How does an antibody grip a surface that mixes oily side chains with charged ones? This site on PhnO, a protein from Runella, has aromatic rings in its helices and several glutamates among and beside them. A binder has to cover the nonpolar parts while leaving the charges with water or a suitable partner.

The target sequence: MPSIFLRRATPPDVTLIYSFLCELEEETFDFEQFNTIYNRNLLNPDCHYFLAFDHDRCVGYASVHAQWLLHHCGKVGEIQEMFVIPDYRSKGIGQLLIQQLFEVAQHENFEILEVTANKKRLDTHRFYERQGLERTHFKFVKKMK

The starting antibody Fv: VH: QVQLVQSGGGVVQPGRSLKLSCLASGYTFTDYAMNWVKQRPGRGLEWIGRINGNSGKLHYNQDFKDRFTISRDKSKNTLYLQMNSLRPEDTAVYYCARTDMLDLSDWGQGTLVTVSS VL: DIQMTQSPSTLSASVGDRVTITCKASENVYSFLSWYQQKPGKAPKLLIYGASDLKTGVPSRFSGSGSGTDFTLTISSLQPDDFATYYCGQDLTFPLTFGQGTKVEVK

The predicted pose of the binder on its target:
């Protein structure tokens, strides 16, 4: 098993994370806007971004944003993205990344940790269920632009 | 190990059509975007287009989109380039290439197409 | 479209020389730049991605630097295997575009 190192993301990591999200979403985002949003979120103590490395190679990324929600009477974390490069999938890196997010949830006293997953990504659903997350809600979406 | 094995080239007359193939192995075909790149003899590289791995969404260089079509057969792990109404300036080596994190990380051996009048 | 301009077009060098190739983008491409090596009759080979990161298996004598519009590929001590044509390519926007190439040949 490769020796995997995790660390918090920093401002220079934006190009790595951009590349991951472009691959994950199969989109070509406006990088200048992406970079602006990323740097704003890094200043927010409720936004947590982690990278996974095999030596010098970045192989994975995970993020969680927290909000104080009245309905939960507490802090709720939402996993925003989870990505492992294809060559490193099924090698336990996703589990390492989500365990790091569980540690954040414990240290920050989250009431709940949630994620929304595309209904077509069945392997993603099975992964989260193995980690102890339950399917409980539907997400309804209206595009505004 | 990633391998991209190309076929389908040859000598054709102007105005004819040709379909190039690129057989992929050593990775999960639909996890990565695939590209076609043209190189005229003694010239540089021109990107033709890309097909995204999961969605199958297509992106074309405007210079090629009228006559060239990218497609694939997921069950055969094969990428295709359909070239129509061929012209002498289409004489080139055509490469397939896999995108890994935006770059063109793995390349096929190239397929020579010669369009002679 | 983002234009990529390399210099020089041809460079004569001897084994052991330090070789520097430059690439200029017509617009800011941040660090979304790759370097490729191509030998006659062969496919291009990715050397460097993200402006400065070496692809696995590429010798450490290759290095890349720069960001924005100005980029450099350096070979610290040229080896016989390094005589080839080198291309930069931007990876930020479609269409993907490449420099015209720099041929490194025996002096």
């Amino acid at each position: 098993m490769p020796s995997i190192f995790l660390r918090r993301a920093t401002p220079p990591d934006v190009t790595l994370i951009y590349s991951f999200l472009c691959e994950l979403e199969e989109e070509t985002f406006d990088f200048e806007q992406f970079n602006t949003i990323y740097n704003r979120n890094l200043l927010n103590p409720d936004c947590h971004y982690f990278l996974a490395f095999d030596h010098d190679r970045c192989v994975g990324y995970a993020s969680v944003h927290a909000q104080w929600l009245l309905h939960h009477c507490g802090k709720v974390g939402e996993i925003q993205e989870m990505f492992v490069i294809p060559d490193y999938r099924s090698k336990g890196i996703g589990q390492l990344l989500i365990q790091q997010l569980f540690e954040v949830a414990q240290h920050e006293n989250f009431e709940i940790l949630e994620v929304t997953a595309n209904k077509k990504r069945l392997d993603t659903h099975r992964f989260y269920e193995r980690q102890g997350l339950e399917r409980t809600h539907f997400k309804f979406v209206k595009k505004m632009k | 190990q990633v391998q991209l094995v190309q076929s389908g080239g040859g000598v054709v007359q102007p105005g004819r059509s040709l379909k190039l193939s690129c057989l992929a192995s050593g990775y999960t075909f639909t996890d990565y975007a695939m590209n076609w790149v043209k190189q005229r003899p003694g010239r540089g590289l021109e990107w033709i287009g890309r097909i995204n791995g999961n969605s199958g969404k297509l992106h074309y260089n405007q210079d090629f989109k009228d006559r060239f079509t990218i497609s694939r057969d997921k069950s055969k792990n094969t990428l295709y380039l359909q070239m129509n109404s061929l012209r002498p300036e289409d004489t080139a080596v055509y490469y397939c290439a896999r995108t890994d994190m935006l770059d063109l990380s793995d390349w096929g051996q190239g397929t020579l197409v010669t369009v002679s009048s | 479209d983002i234009q990529m301009t390399q210099s020089p077009s041809t460079l004569s060098a001897s084994v052991g020389d330090r070789v520097t190739i430059t690439c200029k983008a017509s617009e800011n491409v941040y660090s979304f730049l790759s370097w490729y090596q191509q030998k006659p009759g062969k496919a291009p080979k990715l050397l460097i991605y993200g402006a400065s990161d070496l692809k696995t298996g590429v010798p450490s004598r290759f290095s890349g630097s720069g960001s924005g519009t100005d980029f450099t590929l350096t070979i610290s001590s040229l080896q016989p295997d390094d005589f080839a044509t080198y291309y930069c390519g931007q990876d930020l926007t479609f269409p993907l575009t490449f420099g015209q190439g720099t041929k490194v040949e025996v002096k």

HC and LC denote its heavy and light chains, each numbered sequentially. Every variant is built on the best design so far, called the working design. All structures and outcomes here are model predictions, with no binding measurements behind them.

## HC 98 and LC 32

What happens when HC R98N joins LC F32D? The variant underperforms the starting design in silico, and the model cannot place it reliably. LC F32 had rested against target T15, Y18 and F31, a largely nonpolar patch that probably suits aspartate poorly. HC R98 had no consistent target contact but may support its loop, so either replacement could be responsible.

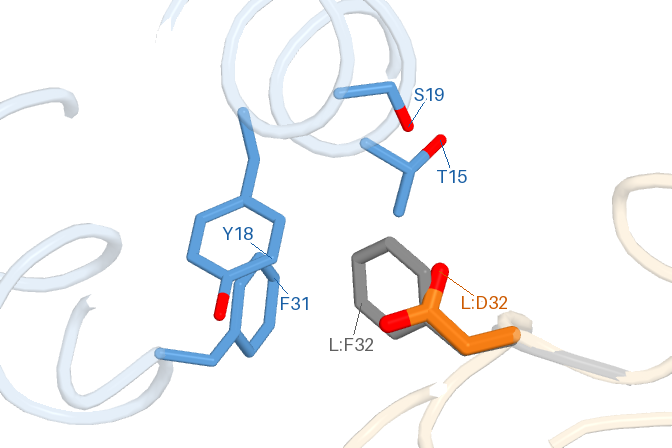
LC F32D, overlaid on the earlier design's pose near target T15, Y18, S19 and F31, with the old side chain gray, the new one orange and target residues blue. Throughout, dashed lines are the polar contacts of just the one model drawn; some don't hold up in repeat predictions, and the text doesn't count them.

## Leucine at HC 101

How does HC M101L fare? It outperforms the start in silico and becomes the working design. Leucine keeps methionine's packing against target S19, F20 and E23 and its backbone hydrogen bond to E23, but no longer reaches F83 or I85. A less flexible, branched side chain may fit the nearer surface well enough to outweigh the lost reach.

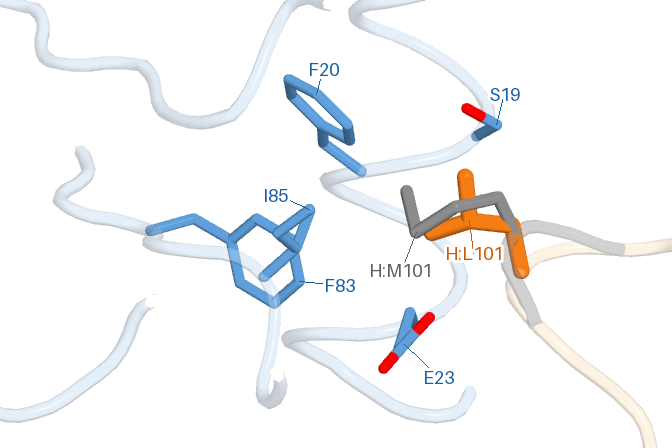
HC M101L with target S19, F20, E23, F83 and I85.

## A longer amide at HC 52

Does HC N52Q change anything? It outperforms the working design in silico and is carried forward. Both amides lie against target E26, but glutamine gives up asparagine's hydrogen bond to the E26 backbone. The contacts leave this gain unexplained.

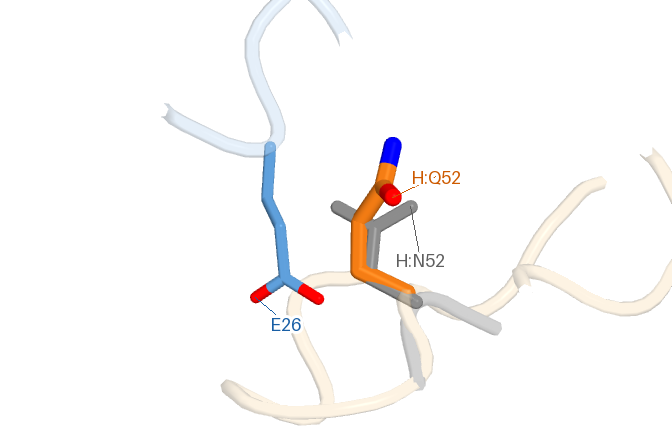
HC N52Q beside target E26.

## HC 54 and HC 102

What about HC N54I/L102F? The pair underperforms in silico and is set aside. HC 54 keeps its backbone hydrogen bond to target E26, while HC F102 retains leucine's contacts with target Y18 and S19 and adds C22. Isoleucine may be ill suited to polar surroundings, or the ring may be too bulky, but the two effects cannot be separated.

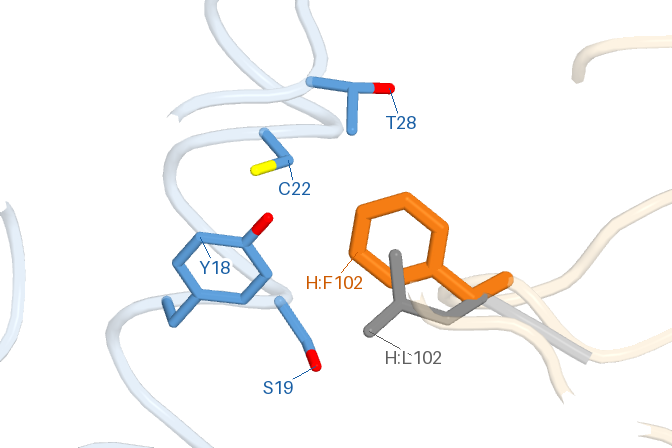
HC L102F with target Y18, S19, C22 and T28.

## HC 103 and LC 94

What comes of pairing HC D103K with LC F94L? This variant outperforms the working design by a wide margin in silico, and both replacements stay. HC 103 has no lasting target contact before or after, and LC 94 only grazes target T28 in either form. Trading a negative charge for a positive one could suit this acidic site at a distance, though neither replacement is tested alone.

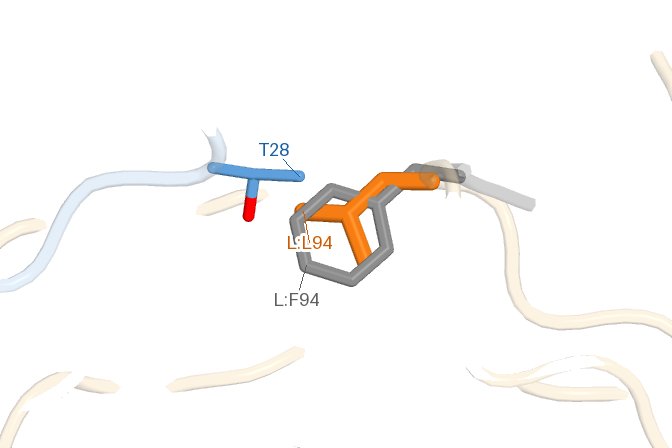
LC F94L near target T28.

## LC 92 and LC 94

Where does LC L92F/L94Q lead? In silico, it underperforms badly and is dropped. LC L92 lay against target Y18 and F31, whereas phenylalanine holds only F31, and LC Q94 loses the faint touch on T28. Elsewhere, HC L102 loses its contact with target C22 and HC Y32 gains a hydrogen bond to target D87. Those distant changes suggest that the pair shifts how the antibody sits.

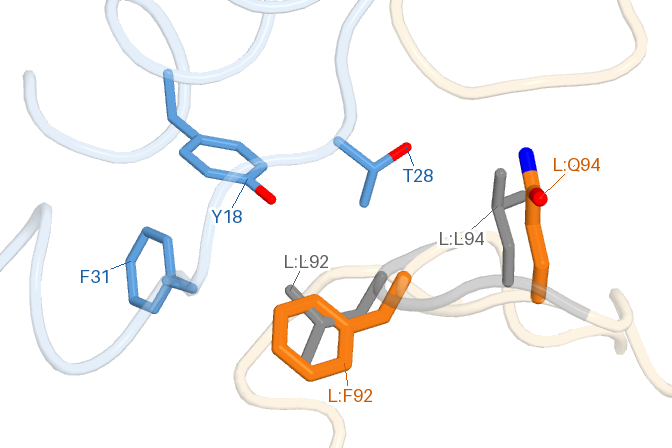
LC L92F/L94Q with target Y18, T28 and F31.

## HC 101 and LC 94

How do HC L101R and LC L94F do together? They underperform in silico, so both leucines remain. Arginine keeps the backbone bond to target E23 and the packing on S19 and F20, but exchanges packing on E23 for I85 and brings its charge close to target R57. That repulsion is a plausible cost. LC F94 packs more fully on target T28, though it also undoes part of the earlier gainful pair.

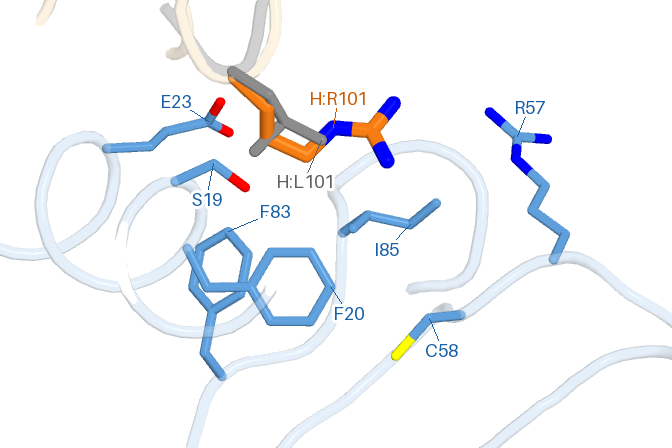
HC L101R with target S19, F20, E23, R57, C58, F83 and I85.

## An amide at HC 55

What does HC S55N do? It underperforms by a large margin in silico, and serine stays. Serine hydrogen-bonds to target E26 through both its backbone and its hydroxyl. Asparagine keeps the backbone bond, but its side chain merely rests against E26. The small hydroxyl appears to have a geometry that the longer amide cannot reproduce.

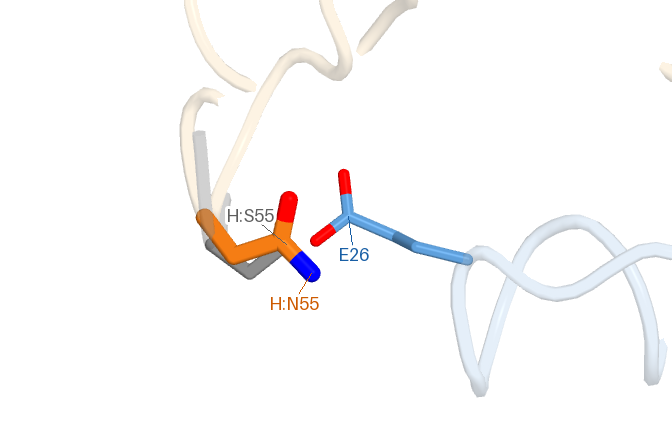
HC S55N beside target E26.

## Alanine at HC 31

How does the design respond to HC D31A? It performs about the same in silico, so aspartate is retained. Alanine still touches target P86 but loses the salt bridge to R89, while HC Y32 gains a hydrogen bond to target D87. The new bond may compensate, or the salt bridge may be worth little, as is common near solvent.

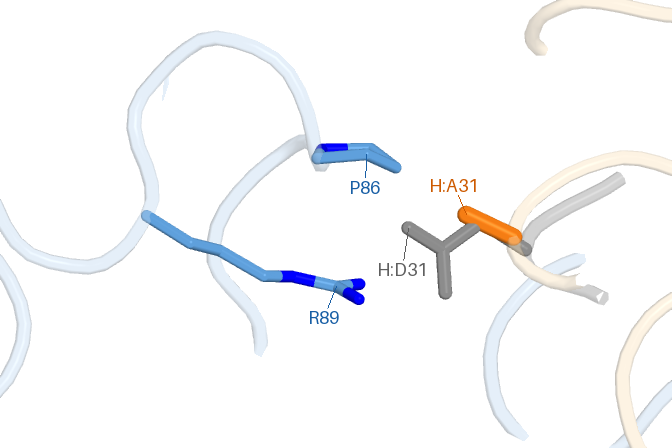
HC D31A with target P86 and R89.

## Arginine at LC 32

What follows from LC F32R? The variant is roughly level with the working design in silico and is not adopted. Arginine keeps phenylalanine's contact with target T15 but loses Y18 and F31. Its neighbors adjust: LC Y30 packs on T15, LC S31 hydrogen-bonds to T15, and LC L92 trades packing on Y18 for a backbone hydrogen bond to it. These contacts may make up for the missing ring.

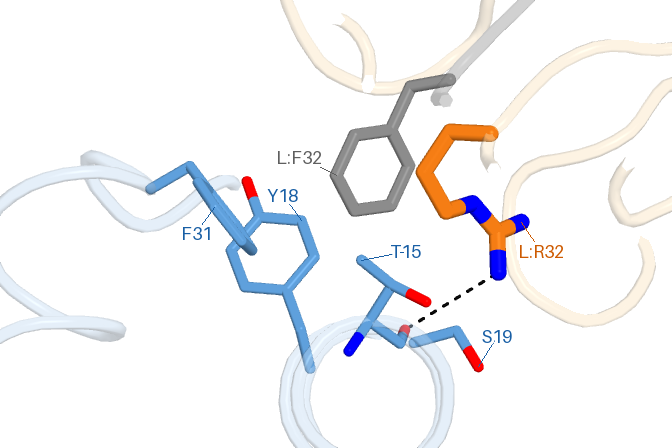
LC F32R with target T15, Y18, S19 and F31.

## HC 102 and LC 94

What is the effect of HC L102R with LC L94S? The combination underperforms in silico and is discarded. HC R102 stays against target Y18 and S19 but loses C22, and LC S94 no longer brushes T28. LC L92 also loses its packing on Y18, although HC Y32 bonds to target D87. Thinner nonpolar coverage is a likely cost, with neither replacement singled out.

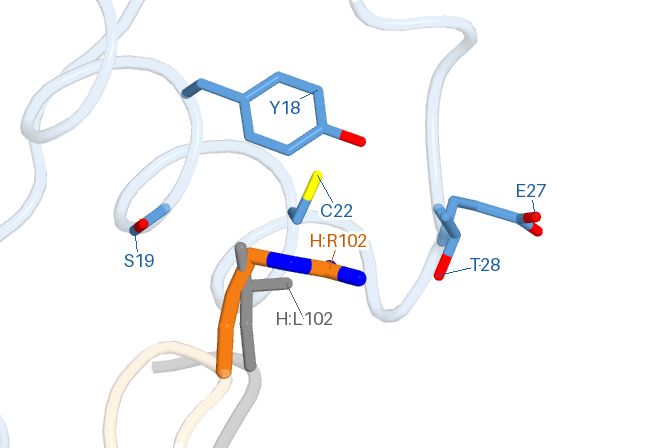
HC L102R with target Y18, S19, C22, E27 and T28.

## Tyrosine at HC 31

And HC D31Y? It about matches the working design in silico, which stays as it is. Like alanine, tyrosine keeps the contact with target P86 and gives up the salt bridge to R89. This time no new bond appears, strengthening the inference that the salt bridge contributes little.

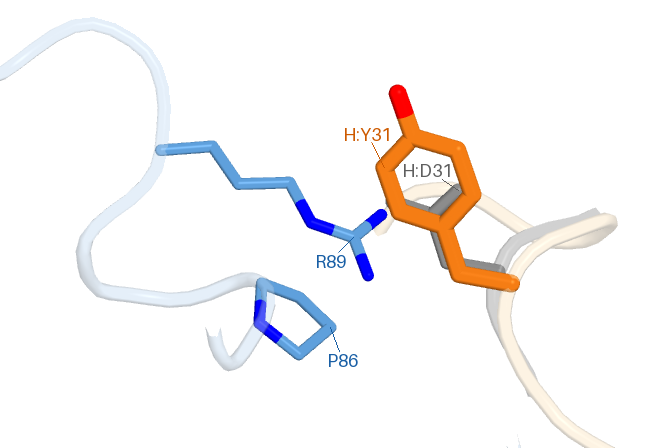
HC D31Y with target P86 and R89.

## LC 92 and LC 93

How does LC L92E/T93N compare? It underperforms in silico and is left behind. Where leucine packed on target Y18 and F31, glutamate only skims them and T28. LC 93 grazes T28 as either threonine or asparagine. An acid is probably a poor partner for those rings, though the asparagine could contribute too.

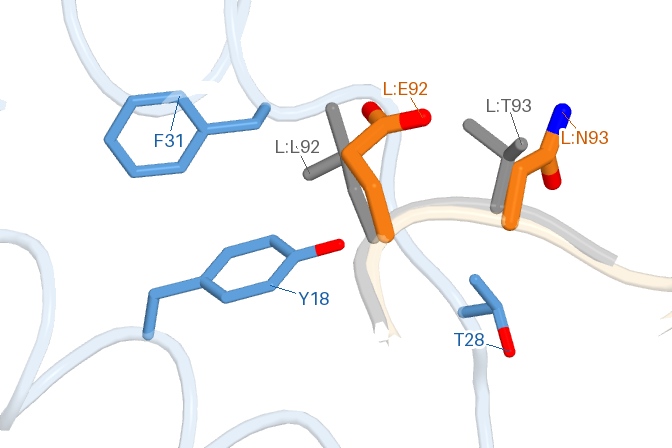
LC L92E/T93N with target Y18, T28 and F31.

## Isoleucine at LC 92

Does LC L92I make a difference? The two designs are about even in silico, and leucine is kept. Isoleucine packs against the same target residues, Y18 and F31, suggesting that a medium-sized aliphatic side chain serves here with either branching pattern.

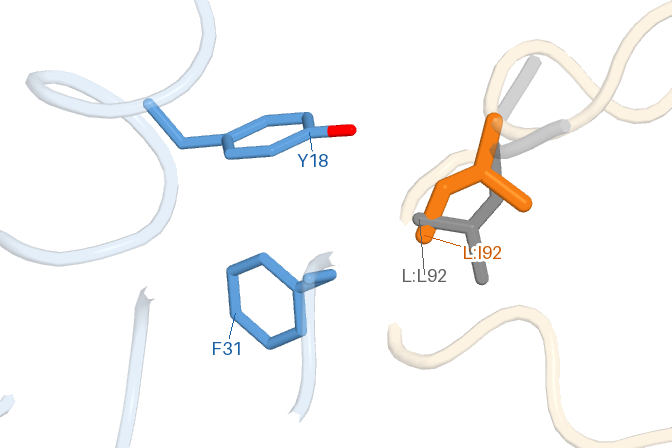
LC L92I with target Y18 and F31.

## Serine at HC 101

What does HC L101S bring? It underperforms sharply in silico, so leucine remains. The backbone hydrogen bond to target E23 survives, but the packing on S19, F20 and E23 disappears. Since that bond persists with every residue tried here, the side chain's fit seems to be what distinguishes them.

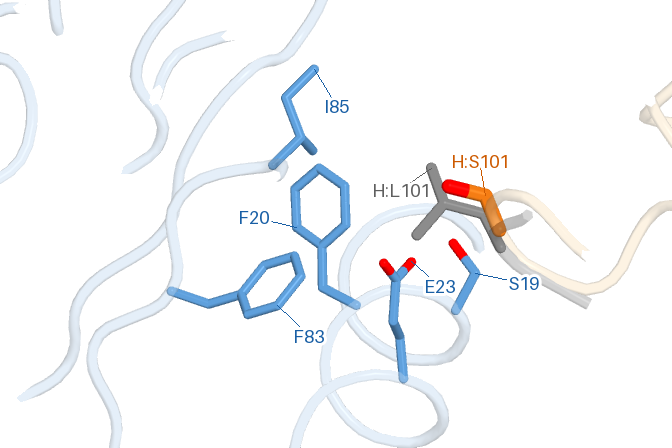
HC L101S with target S19, F20, E23, F83 and I85.

## What the site asks for

The best design carries HC N52Q/M101L/D103K and LC F94L. It far outperforms the start in silico, and its interface is predicted with confidence.

Its sequence: VH: QVQLVQSGGGVVQPGRSLKLSCLASGYTFTDYAMNWVKQRPGRGLEWIGRIQGNSGKLHYNQDFKDRFTISRDKSKNTLYLQMNSLRPEDTAVYYCARTDLLKLSDWGQGTLVTVSS VL: DIQMTQSPSTLSASVGDRVTITCKASENVYSFLSWYQQKPGKAPKLLIYGASDLKTGVPSRFSGSGSGTDFTLTISSLQPDDFATYYCGQDLTLPLTFGQGTKVEVK

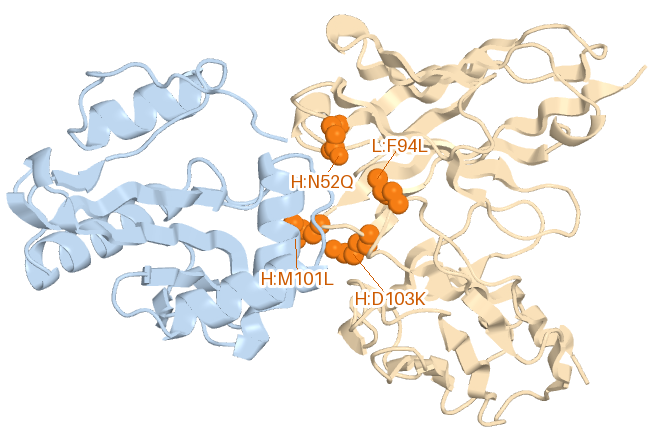
The whole final complex, with the target pale blue, the binder pale orange and side chains that differ from the start shown as orange spheres.

The predictions favor nonpolar packing on the target's helices, paired with precise hydrogen bonding to its E26 loop. The clearest preferences are leucine at HC 101, against target S19, F20 and E23, and serine at HC 55, whose hydroxyl bonds to E26 alongside the backbones of HC 53 to 55. Glutamine is preferred to asparagine at HC 52.

Around target Y18 and F31, the model favors leucine or isoleucine at LC 92 and accepts phenylalanine or arginine at LC 32. Leucine at HC 102 covers target Y18, S19 and C22, though its alternatives appear only in pairs. HC K103 and LC L94 are favored together despite little direct contact, and HC 31 tolerates very different side chains.

The predictions argue most firmly against serine at HC 101 and asparagine at HC 55. More tentatively, since the evidence comes from paired replacements, they discourage acids at LC 32 or LC 92, phenylalanine at LC 92, and arginine or phenylalanine at HC 102. The same caution applies to arginine at HC 101, which brings a positive charge near target R57.